The target is a ferrous iron transporter FeoA-like domain-containing protein from a Planctomycetota bacterium.

Target sequence: MSPSEPSLATLALNHRGIVREVVGNGAAADRLRELGLTRGTSVELLRQAPFGGPMIFSLRGYQLCLRPTEAAKVLVGLSTSPQ

Starting antibody Fv, with VH and VL each numbered sequentially: VH: EVQLVQSGAEVKKPGASVKVSCKASGYTIKDDYHYWVRQAPGQGLEWIGEIFPLIDSINFNEKFKSRATLTVDTSTSTAYLELSSLRSEDTAVYYCARADPDDYWGQGTLVTVSS VL: DIQMTQSPSSLSASVGDRVTITCKASQNIGGLAAWFQQKPGKAPKGLIYSISNRLSGVPSRFSGSGSGTDFTLTISSLQPEDFATYYCQQSLDDPWTFGQGTKVEIK

This is the structural model for those sequences.
């Protein structure tokens, strides 16, 4: 009944997610929030280096580069499914 | 056309160091992501680490962290892996790779560690 | 470390056969599963990343599927040039880890 929550790390290329929260209370989590990854922010995946390299997102009019491990800390709402 | 050309094979004694070069052409090495993988004879693939110079990001497999150094020289468009305190189990082919947006690999560098 | 376990370790098949290779991760890897091909004496070549995204130049007979911990590489109609060893890989958490490999032999 408690499915895995999606994160920025599971976002598909060129899809958008809406930030729900950043997991954790340490300096790493605080840095992610200061970069603009706050509840309600719309984030689009623009580029992903294949095979675990960095992910480049668009949010708030700028681009942000995250490792998959960092992106996994940012929980999102699912994008709408196509009909 | 993107190319990654690695330095030639090396034979080393236990305790020595090796520095493998990976010369890039067809792209700006500073702006792109690189990683290193090795393959011992008859074995599978093992990730060593990665470097993304644009944001000063370097990450290692913990197994290698105390002995490995990754650098990029932008003036020569060359990435380097240095591995110190070599042991016989470090005998492997060492590969550099670029994976943004597509997958490109160097030809591999055989490092043989024997007494 | 996240363990990636491939099945089978090797297989033999005829040209035209459908070949399926499976990979199981020791924990959910967030959809960050990839597949590589390696021919003897050559560097690995990336085929598929993020479960199902084919890299440029990879023939459409290669496809990936799966979710959670269970992932599959399928070759829909095996060709002579597909003789190789195939590796799955996870890239969610450091260190990135590879499966032990599956050697595909063509009869």
């Amino acid at each position: 009944m408690s499915p895995s929550e999606p994160s920025l790390a599971t976002l598909a290329l060129n899809h958008r997610g809406i930030v729900r929260e950043v997991v954790g209370n340490g300096a790493a989590a605080d840095r992610l929030r200061e970069l603009g990854l706050t509840r309600g922010t719309s984030v689009e995946l623009l580029r992903q280096a294949p095979f675990g390299g960095p992910m480049i997102f668009s949010l708030r009019g700028y681009q942000l580069c995250l490792r998959p491990t960092e992106a996994a800390k940012v929980l999102v709402g699912l994008s709408t499914s196509p009909q | 056309e993107v190319q990654l050309v690695q330095s030639g094979a090396e034979v080393k004694k236990p305790g020595a160091s090796v520095k493998v070069s990976c010369k890039a052409s067809g792209y700006t090495i500073k702006d792109d992501y690189h990683y290193w993988v090795r393959q011992a004879p008859g074995q599978g693939l093992e990730w060593i680490g990665e470097i993304f110079p644009l944001i000063d990001s370097i990450n290692f497999n913990e197994k290698f962290k105390s002995r490995a150094t990754l650098t990029v020289d932008t003036s020569t468009s060359t990435a380097y892996l240095e591995l110190s305190s070599l042991r016989s189990e470090d005998t492997a082919v060492y590969y550099c790779a670029r994976a943004d947006p597509d997958d490109y690999w160097g030809q591999g560098t055989l490092v043989t560690v024997s007494s | 470390d996240i363990q990636m376990t491939q099945s089978p370790s090797s297989l033999s098949a005829s040209v035209g056969d459908r070949v399926t290779i499976t990979c199981k991760a020791s924990q959910n890897i967030g959809g960050l599963a990839a597949w590589f091909q390696q021919k003897p004496g050559k560097a690995p070549k990336g085929l598929i990343y993020s479960i199902s995204n084919r890299l440029s130049g990879v023939p459409s007979r290669f496809s990936g599927s799966g979710s959670g911990t269970d992932f599959t590489l399928t070759i829909s109609s095996l060709q002579p040039e597909d003789f190789a060893t195939y590796y799955c890989q996870q890239s969610l958490d450091d260190p990135w880890t590879f499966g032990q490999g599956t050697k595909v032999e063509i009869k």

All structures and effects described here come from computational prediction, and none has been measured.

What does VH I55→L do to the starting design?

Result: The mutant ranks about the same, so the starting design stays as the parent. In CDR-H2, leucine packs against the target's C65 just as isoleucine does, suggesting that either shape suits this strand. Nearby, VH F52 loses C65, while VH A99 gains contact with target F51 and VL S50 hydrogen-bonds to target Q48.

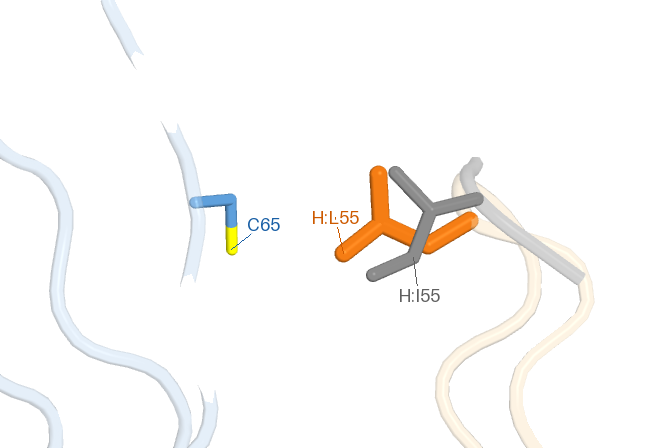
VH I55→L beside target C65, with the old side chain in gray, the new one in orange and the target in blue. These views use one predicted model apiece and draw its polar contacts as dashes; a bond that most other predictions lack is treated as absent in the text.

How does VH A99→I fare in CDR-H3?

Result: It ranks worse and is dropped. The alanine only grazes the target's A49, P50 and F51. The mutant has no reliable predicted pose, so its contacts are unknown, but a branched hydrocarbon may fit poorly so close to this loop.

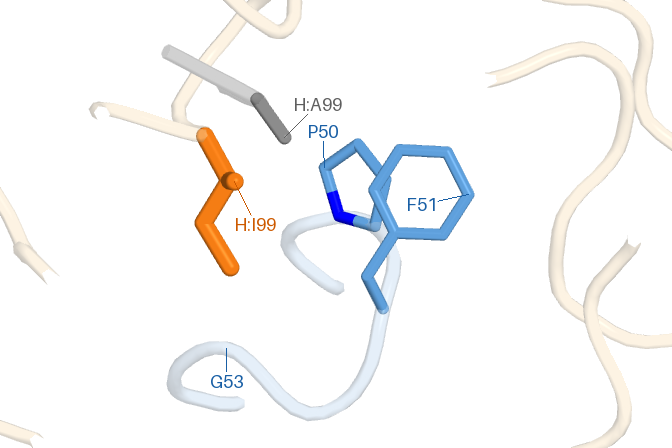
VH A99→I with target P50, F51 and G53.

What happens with VH D32→W/F52→V/D100→W and VL L92→W?

Result: The combination is expected to hurt greatly, and the parent stands. In the parent, both aspartates form salt bridges with target R47, VH F52 covers target P54 and C65, and the backbone of VL L92 hydrogen-bonds to target T69. The mutant cannot be placed with confidence. Trading negative charges for bulky tryptophans is a plausible cause, though no mutation is tested alone.

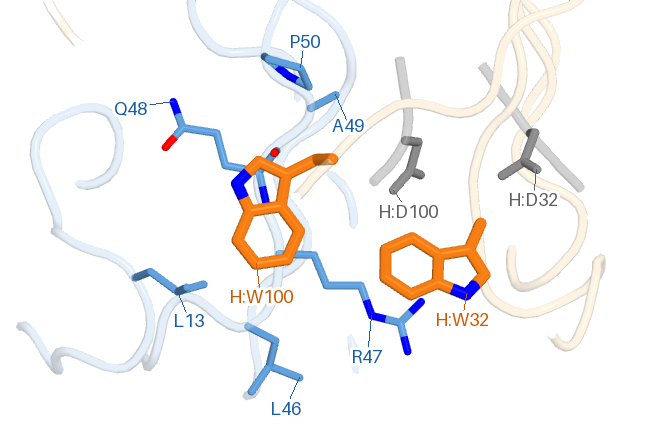
VH D100→W and D32→W near target R47, Q48, A49 and P50.

What is the effect of pairing VH Y35→Q with VL L32→K?

Result: The pair ranks worse and is not kept. VH Y35 has only marginal contact with target F51, while VL L32, in CDR-L1, rests on target P68. No dependable pose emerges for the mutant. A charged lysine may be a poor partner for the nonpolar proline ring, but the glutamine could also be responsible.

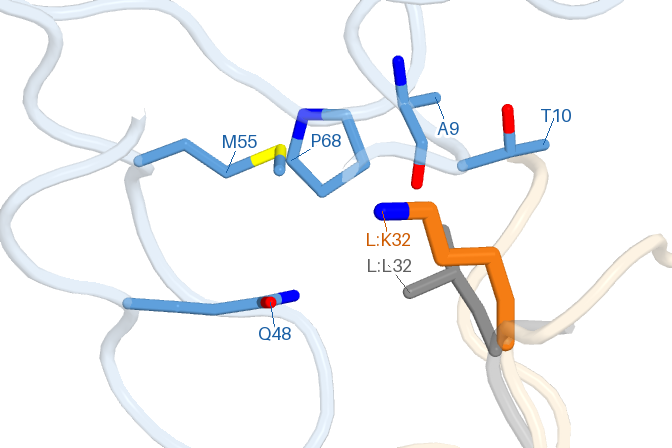
VL L32→K, overlaid on the parent's pose, near target A9, T10, Q48, M55 and P68.

Where does VH F52→L with VL G30→S/L32→F/L92→Y lead?

Result: This mutant ranks better and becomes the parent. VL F32 keeps target P68 and also reaches M55. In CDR-L3, VL Y92 replaces a backbone hydrogen bond to target T69 with packing across P68, T69 and A72, and VL D93 now meets T69 too.

VH L52 gives up target C65 and only brushes P54, and VL S30 makes no lasting contact. VH Y33 gains packing on target G52 and a hydrogen bond to the G53 backbone. Broader aromatic coverage of a largely nonpolar patch is a likely benefit, although the credit belongs to the whole set.

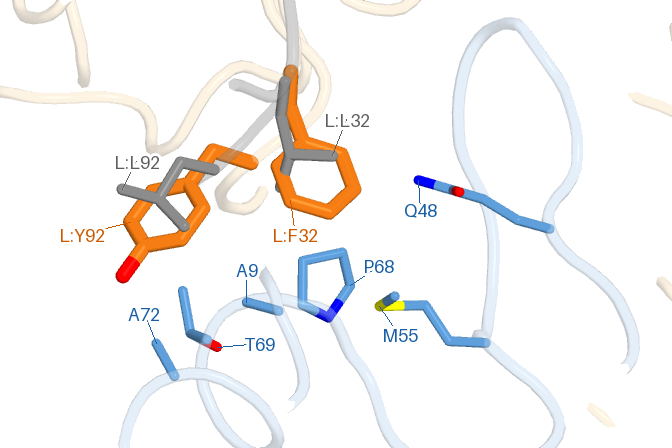
VL L32→F and L92→Y with target M55, P68, T69 and A72.

What about VH Y33→F/D100→P with VL F32→Y/Y92→D?

Result: The ranking is far worse, with no trustworthy pose, and the parent is retained. Phenylalanine lacks the hydroxyl of VH Y33, which hydrogen-bonds to the target backbone at G52 and G53. Proline cannot make the salt bridge from VH D100 to target R47. In VL, both rings beside target P68 change, one gaining a hydroxyl and the other giving way to a charge. Any of these could contribute.

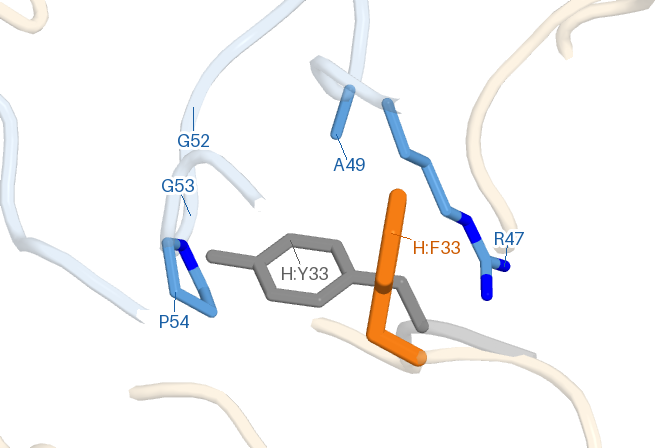
VH Y33→F, overlaid on the parent's pose, with target R47, A49, G52, G53 and P54.

How does the design respond to VH A99→N?

Result: The mutation is expected to help, and it is carried forward. Where alanine hardly reaches target P50 and F51, asparagine packs against A49 and F51 and hydrogen-bonds to the G52 backbone. The gain comes even though VH Y33 loses its bond to target G53 and VH D100 its packing on A49. A compact amide can pair with exposed backbone groups, which may be why it suits a site where isoleucine does not.

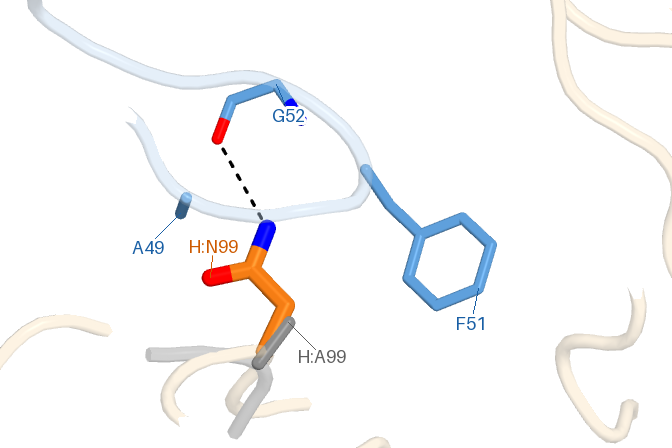
VH A99→N with target A49, F51 and G52.

What follows from VH D103→L in CDR-H3?

Result: The mutant ranks far worse and is set aside. Both aspartate and leucine pack against target F51, so the contacts do not explain the drop. The aspartate may help hold CDR-H3 in shape, a role that leucine could not necessarily take over.

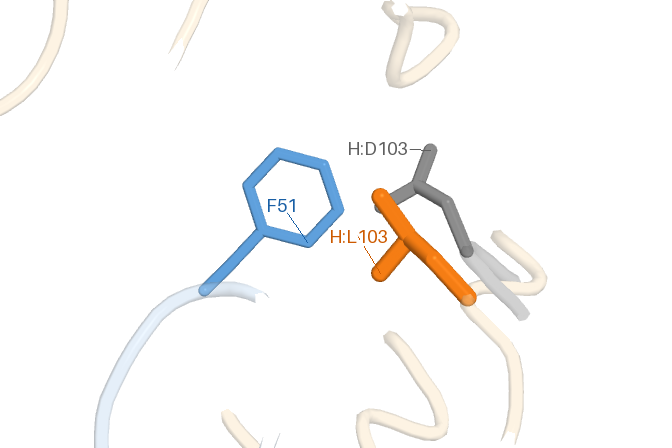
VH D103→L next to target F51.

How do VH I55→V/D103→H and VL Y92→H/W96→F perform together?

Result: They are expected to hurt, leaving the parent unchanged. VH V55 scarcely reaches target I56 and C65, on which isoleucine packs. VL H92 keeps only T69 of the target patch that tyrosine covers, and VL F96 holds target G52 but loses F51. VH H103 still meets F51, while VL Q89 loses its hydrogen bond to that residue's backbone. The smaller side chains seem to thin the packing in several places at once.

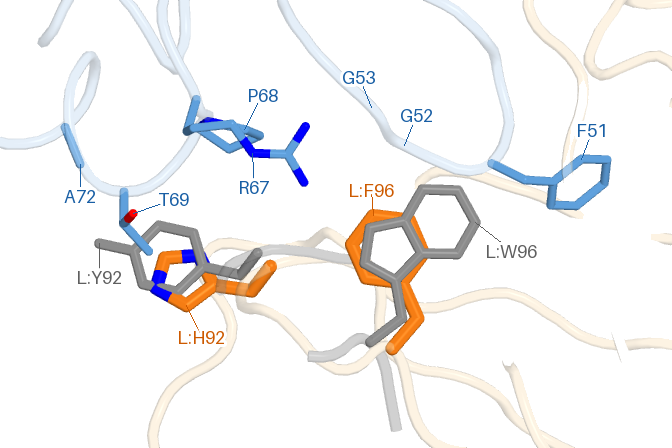
VL W96→F and Y92→H near target F51, G52, P68, T69 and A72.

What comes of VH L54→E with VL S30→L?

Result: The pair ranks better, giving a new parent. Neither old residue touches the target consistently. VH E54, in CDR-H2, forms a salt bridge with target R47, joining the aspartates already around that positive charge. VL L30 lightly brushes target A9, T10 and A72. The salt bridge is the more obvious explanation, but the two mutations are not tested apart.

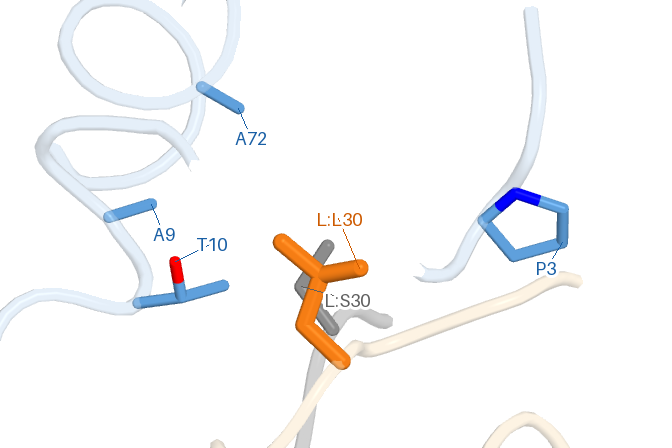
VL S30→L near target P3, A9, T10 and A72.

What does VH N99→L change?

Result: It is expected to hurt greatly, so asparagine stays. In this parent VH N99 hydrogen-bonds to the backbone of target F51 and G52. Leucine, of similar size, still packs on F51 but cannot make those bonds with its side chain. VH Y35 picks up a bond to target G52, yet VH D103 and VL W96 lose F51, and VH N59 loses target R67. The comparison suggests that polarity matters more here than bulk.

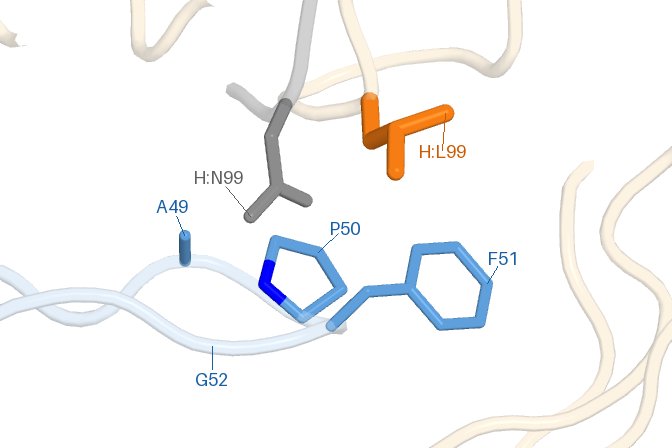
VH N99→L with target A49, P50, F51 and G52.

How does VH D31→N/I55→L/S57→I with VL S91→G compare?

Result: It ranks worse than the parent and goes no further. VH I57 packs on target P54 and C65, where serine only skims P54, and VH L55 shifts from C65 to target I56. VL G91, like serine, makes only faint contacts. However, VH N31 lacks the backbone hydrogen bond that D31 makes to target R47, and the VH D32 salt bridge to R47 disappears, as do contacts with target G53 and R67. These losses may outweigh the added packing.

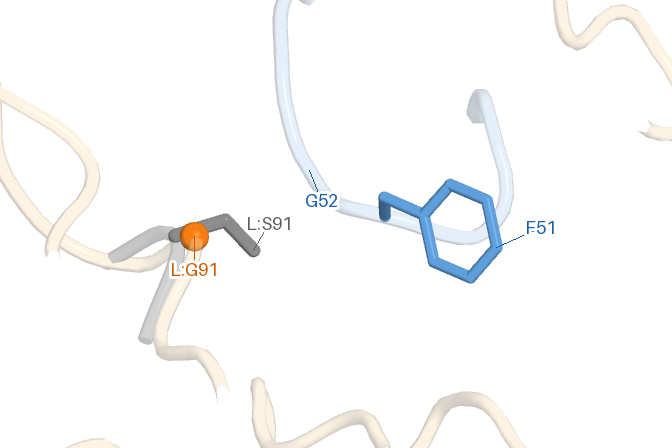
VL S91→G beside target F51 and G52.

What happens when VH S57→T joins VL Y49→V/L55→N/Y92→R?

Result: The mutant ranks far worse, has no credible pose and is discarded. VH S57 is peripheral, but in the parent the framework residue VL Y49 packs on target P50 and F51, VL L55 on F51, and VL Y92 on P68, T69 and A72. Smaller or more polar replacements probably cover these surfaces poorly, though their separate effects are unknown.

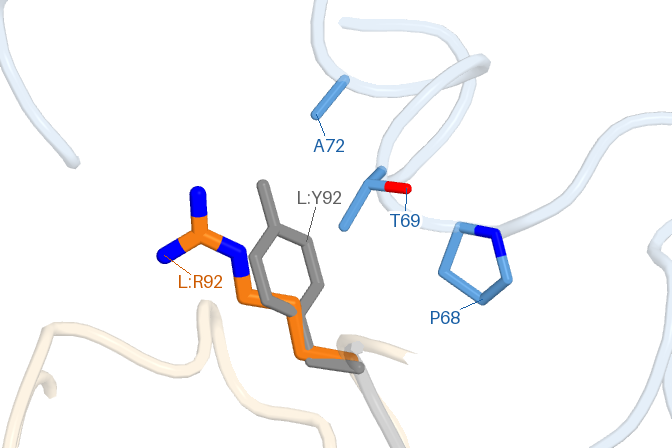
VL Y92→R, overlaid on the parent's pose, with target P68, T69 and A72.

What is the outcome of VH D100→Y with VL F32→I?

Result: A large drop in ranking leaves the parent in place. Tyrosine gives up the salt bridge to target R47 and the packing on A49, and merely grazes P50. VH D32 and Y33 also lose their hold on R47. VL I32 keeps target P68 but misses A9 and M55, which phenylalanine reaches in this parent. VL S91 gains a bond to the target F51 backbone, apparently too little to offset losses on both chains.

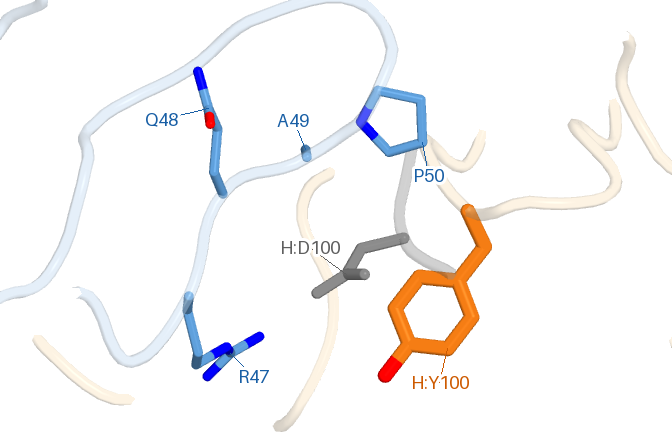
VH D100→Y with target R47, Q48, A49 and P50.

And VL S91→L, in CDR-L3?

Result: This mutation is expected to hurt greatly and is not adopted. Serine sits just within reach of target F51, G52 and P68. Leucine packs on F51, and new contacts with target P50 and G53 appear elsewhere. But VL Q89 loses its hydrogen bond to the F51 backbone, and VL W96 loses its packing on F51. The larger side chain probably crowds the pocket and displaces the target loop.

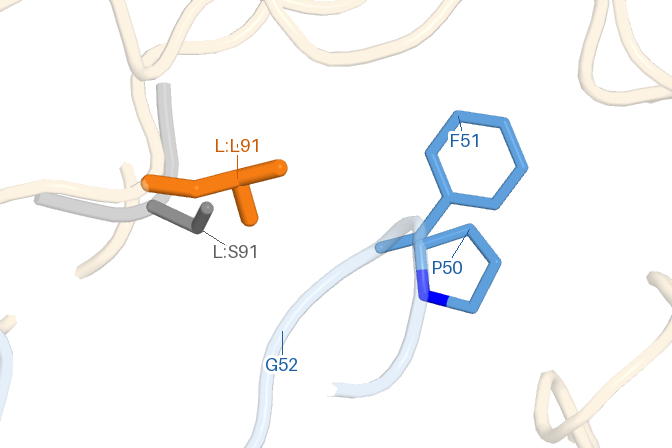
VL S91→L with target P50, F51 and G52.

How does VH S57→Y/N99→V rank?

Result: It ranks worse, and the parent remains. VH Y57 adds packing on target P54 and C65, and VH V99 packs on P50 and F51. The asparagine's backbone hydrogen bonds are gone, however, along with the VH D32 salt bridge to target R47, VH I55's contact with C65 and VH N59's with R67. This fits the other hydrophobic replacements at VH 99, although the tyrosine may share the blame.

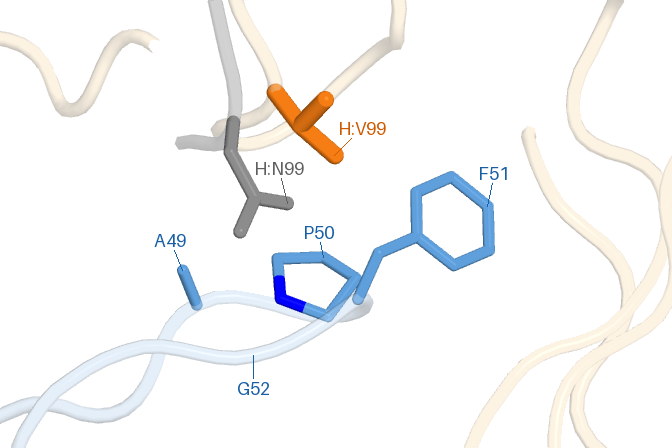
VH N99→V with target A49, P50, F51 and G52.

What do VH Y33→L and VL F32→Y do in combination?

Result: Together they are expected to hurt, and neither is kept. VH Y33, in CDR-H1, spans target R47, A49, G53 and P54 and hydrogen-bonds to the P54 backbone, whereas leucine only packs on P54. The VH D32 salt bridge is also lost. VL Y32 gives up target M55 but gains hydrogen bonds to Q48 and the A9 backbone. The shrunken footprint at VH 33 looks the likelier cause.

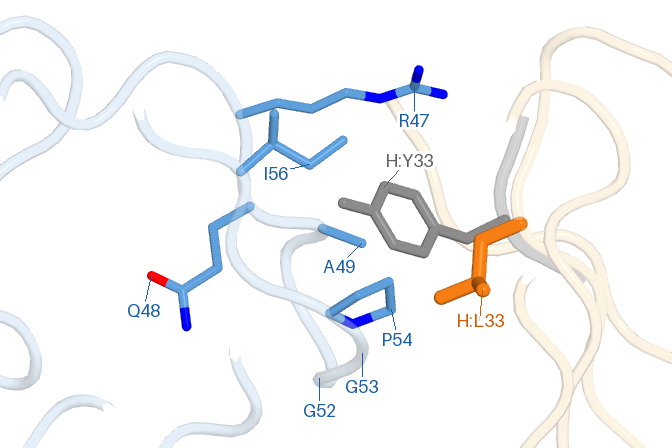
VH Y33→L near target R47, A49, G52, G53 and P54.

What difference does VH D100→E make?

Result: The ranking is essentially unchanged, and aspartate is kept. The longer glutamate preserves the salt bridge with target R47 while losing the packing on A49. Charge appears to matter more at this position than exact length.

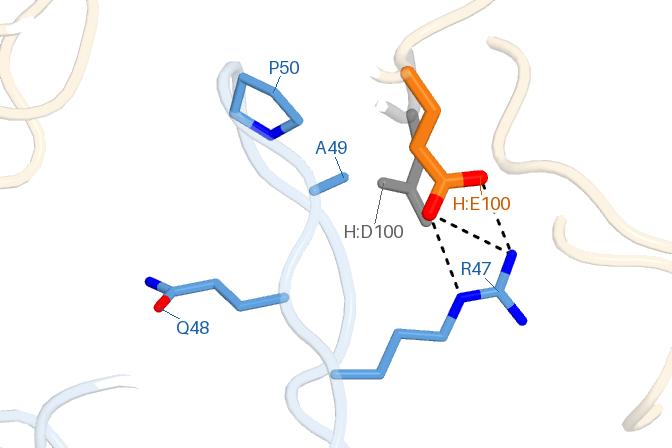
VH D100→E with target R47, Q48, A49 and P50.

The best design overall carries VH F52→L/L54→E/A99→N and VL G30→L/L32→F/L92→Y. It ranks far better than the starting design, and its interface is predicted with confidence.

Final sequence: VH: EVQLVQSGAEVKKPGASVKVSCKASGYTIKDDYHYWVRQAPGQGLEWIGEILPEIDSINFNEKFKSRATLTVDTSTSTAYLELSSLRSEDTAVYYCARNDPDDYWGQGTLVTVSS VL: DIQMTQSPSSLSASVGDRVTITCKASQNILGFAAWFQQKPGKAPKGLIYSISNRLSGVPSRFSGSGSGTDFTLTISSLQPEDFATYYCQQSYDDPWTFGQGTKVEIK

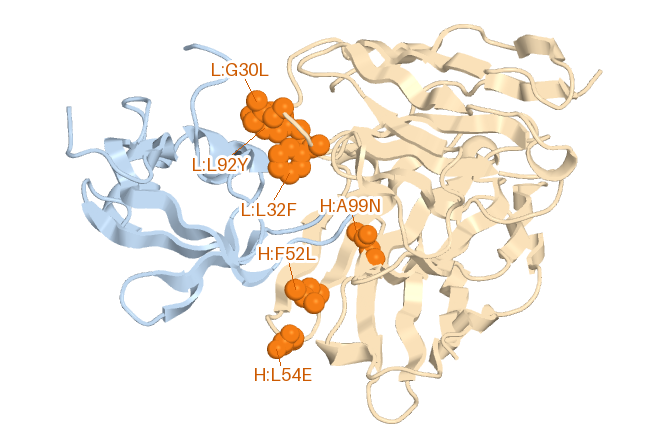
The whole final complex, with the target in pale blue, the binder in pale orange and side chains that differ from the start as orange spheres.

What does this target want from a binder?

The predictions favor a snug pocket around the target's A49 to P54 loop. Target F51 is surrounded by VL A34, F36, Y49, L55 and W96, while VH Y33 lies along the loop. The loop's backbone calls for polar partners, notably VL Q89 and asparagine at VH 99, the one improvement traced to a single mutation. Aspartate at VH 103 and a small serine at VL 91 are both strongly preferred to leucine.

Around that pocket, the favored designs meet target R47 with acids at VH 32, 54 and 100, and target R67 with VH E50 and VL D94. Aromatic rings at VL 32 and 92 cover the target surface around M55, P68, T69 and A72, and either isoleucine or leucine at VH 55 serves for target C65.

The changes to avoid are hydrophobic replacements at VH 99, leucine at VH 103 or VL 91 and, on the weaker evidence of combined mutants, removing the acids near R47 or shrinking the interface aromatics at VH 33 and in VL. Extra packing is not predicted to pay when it costs backbone hydrogen bonds or salt bridges.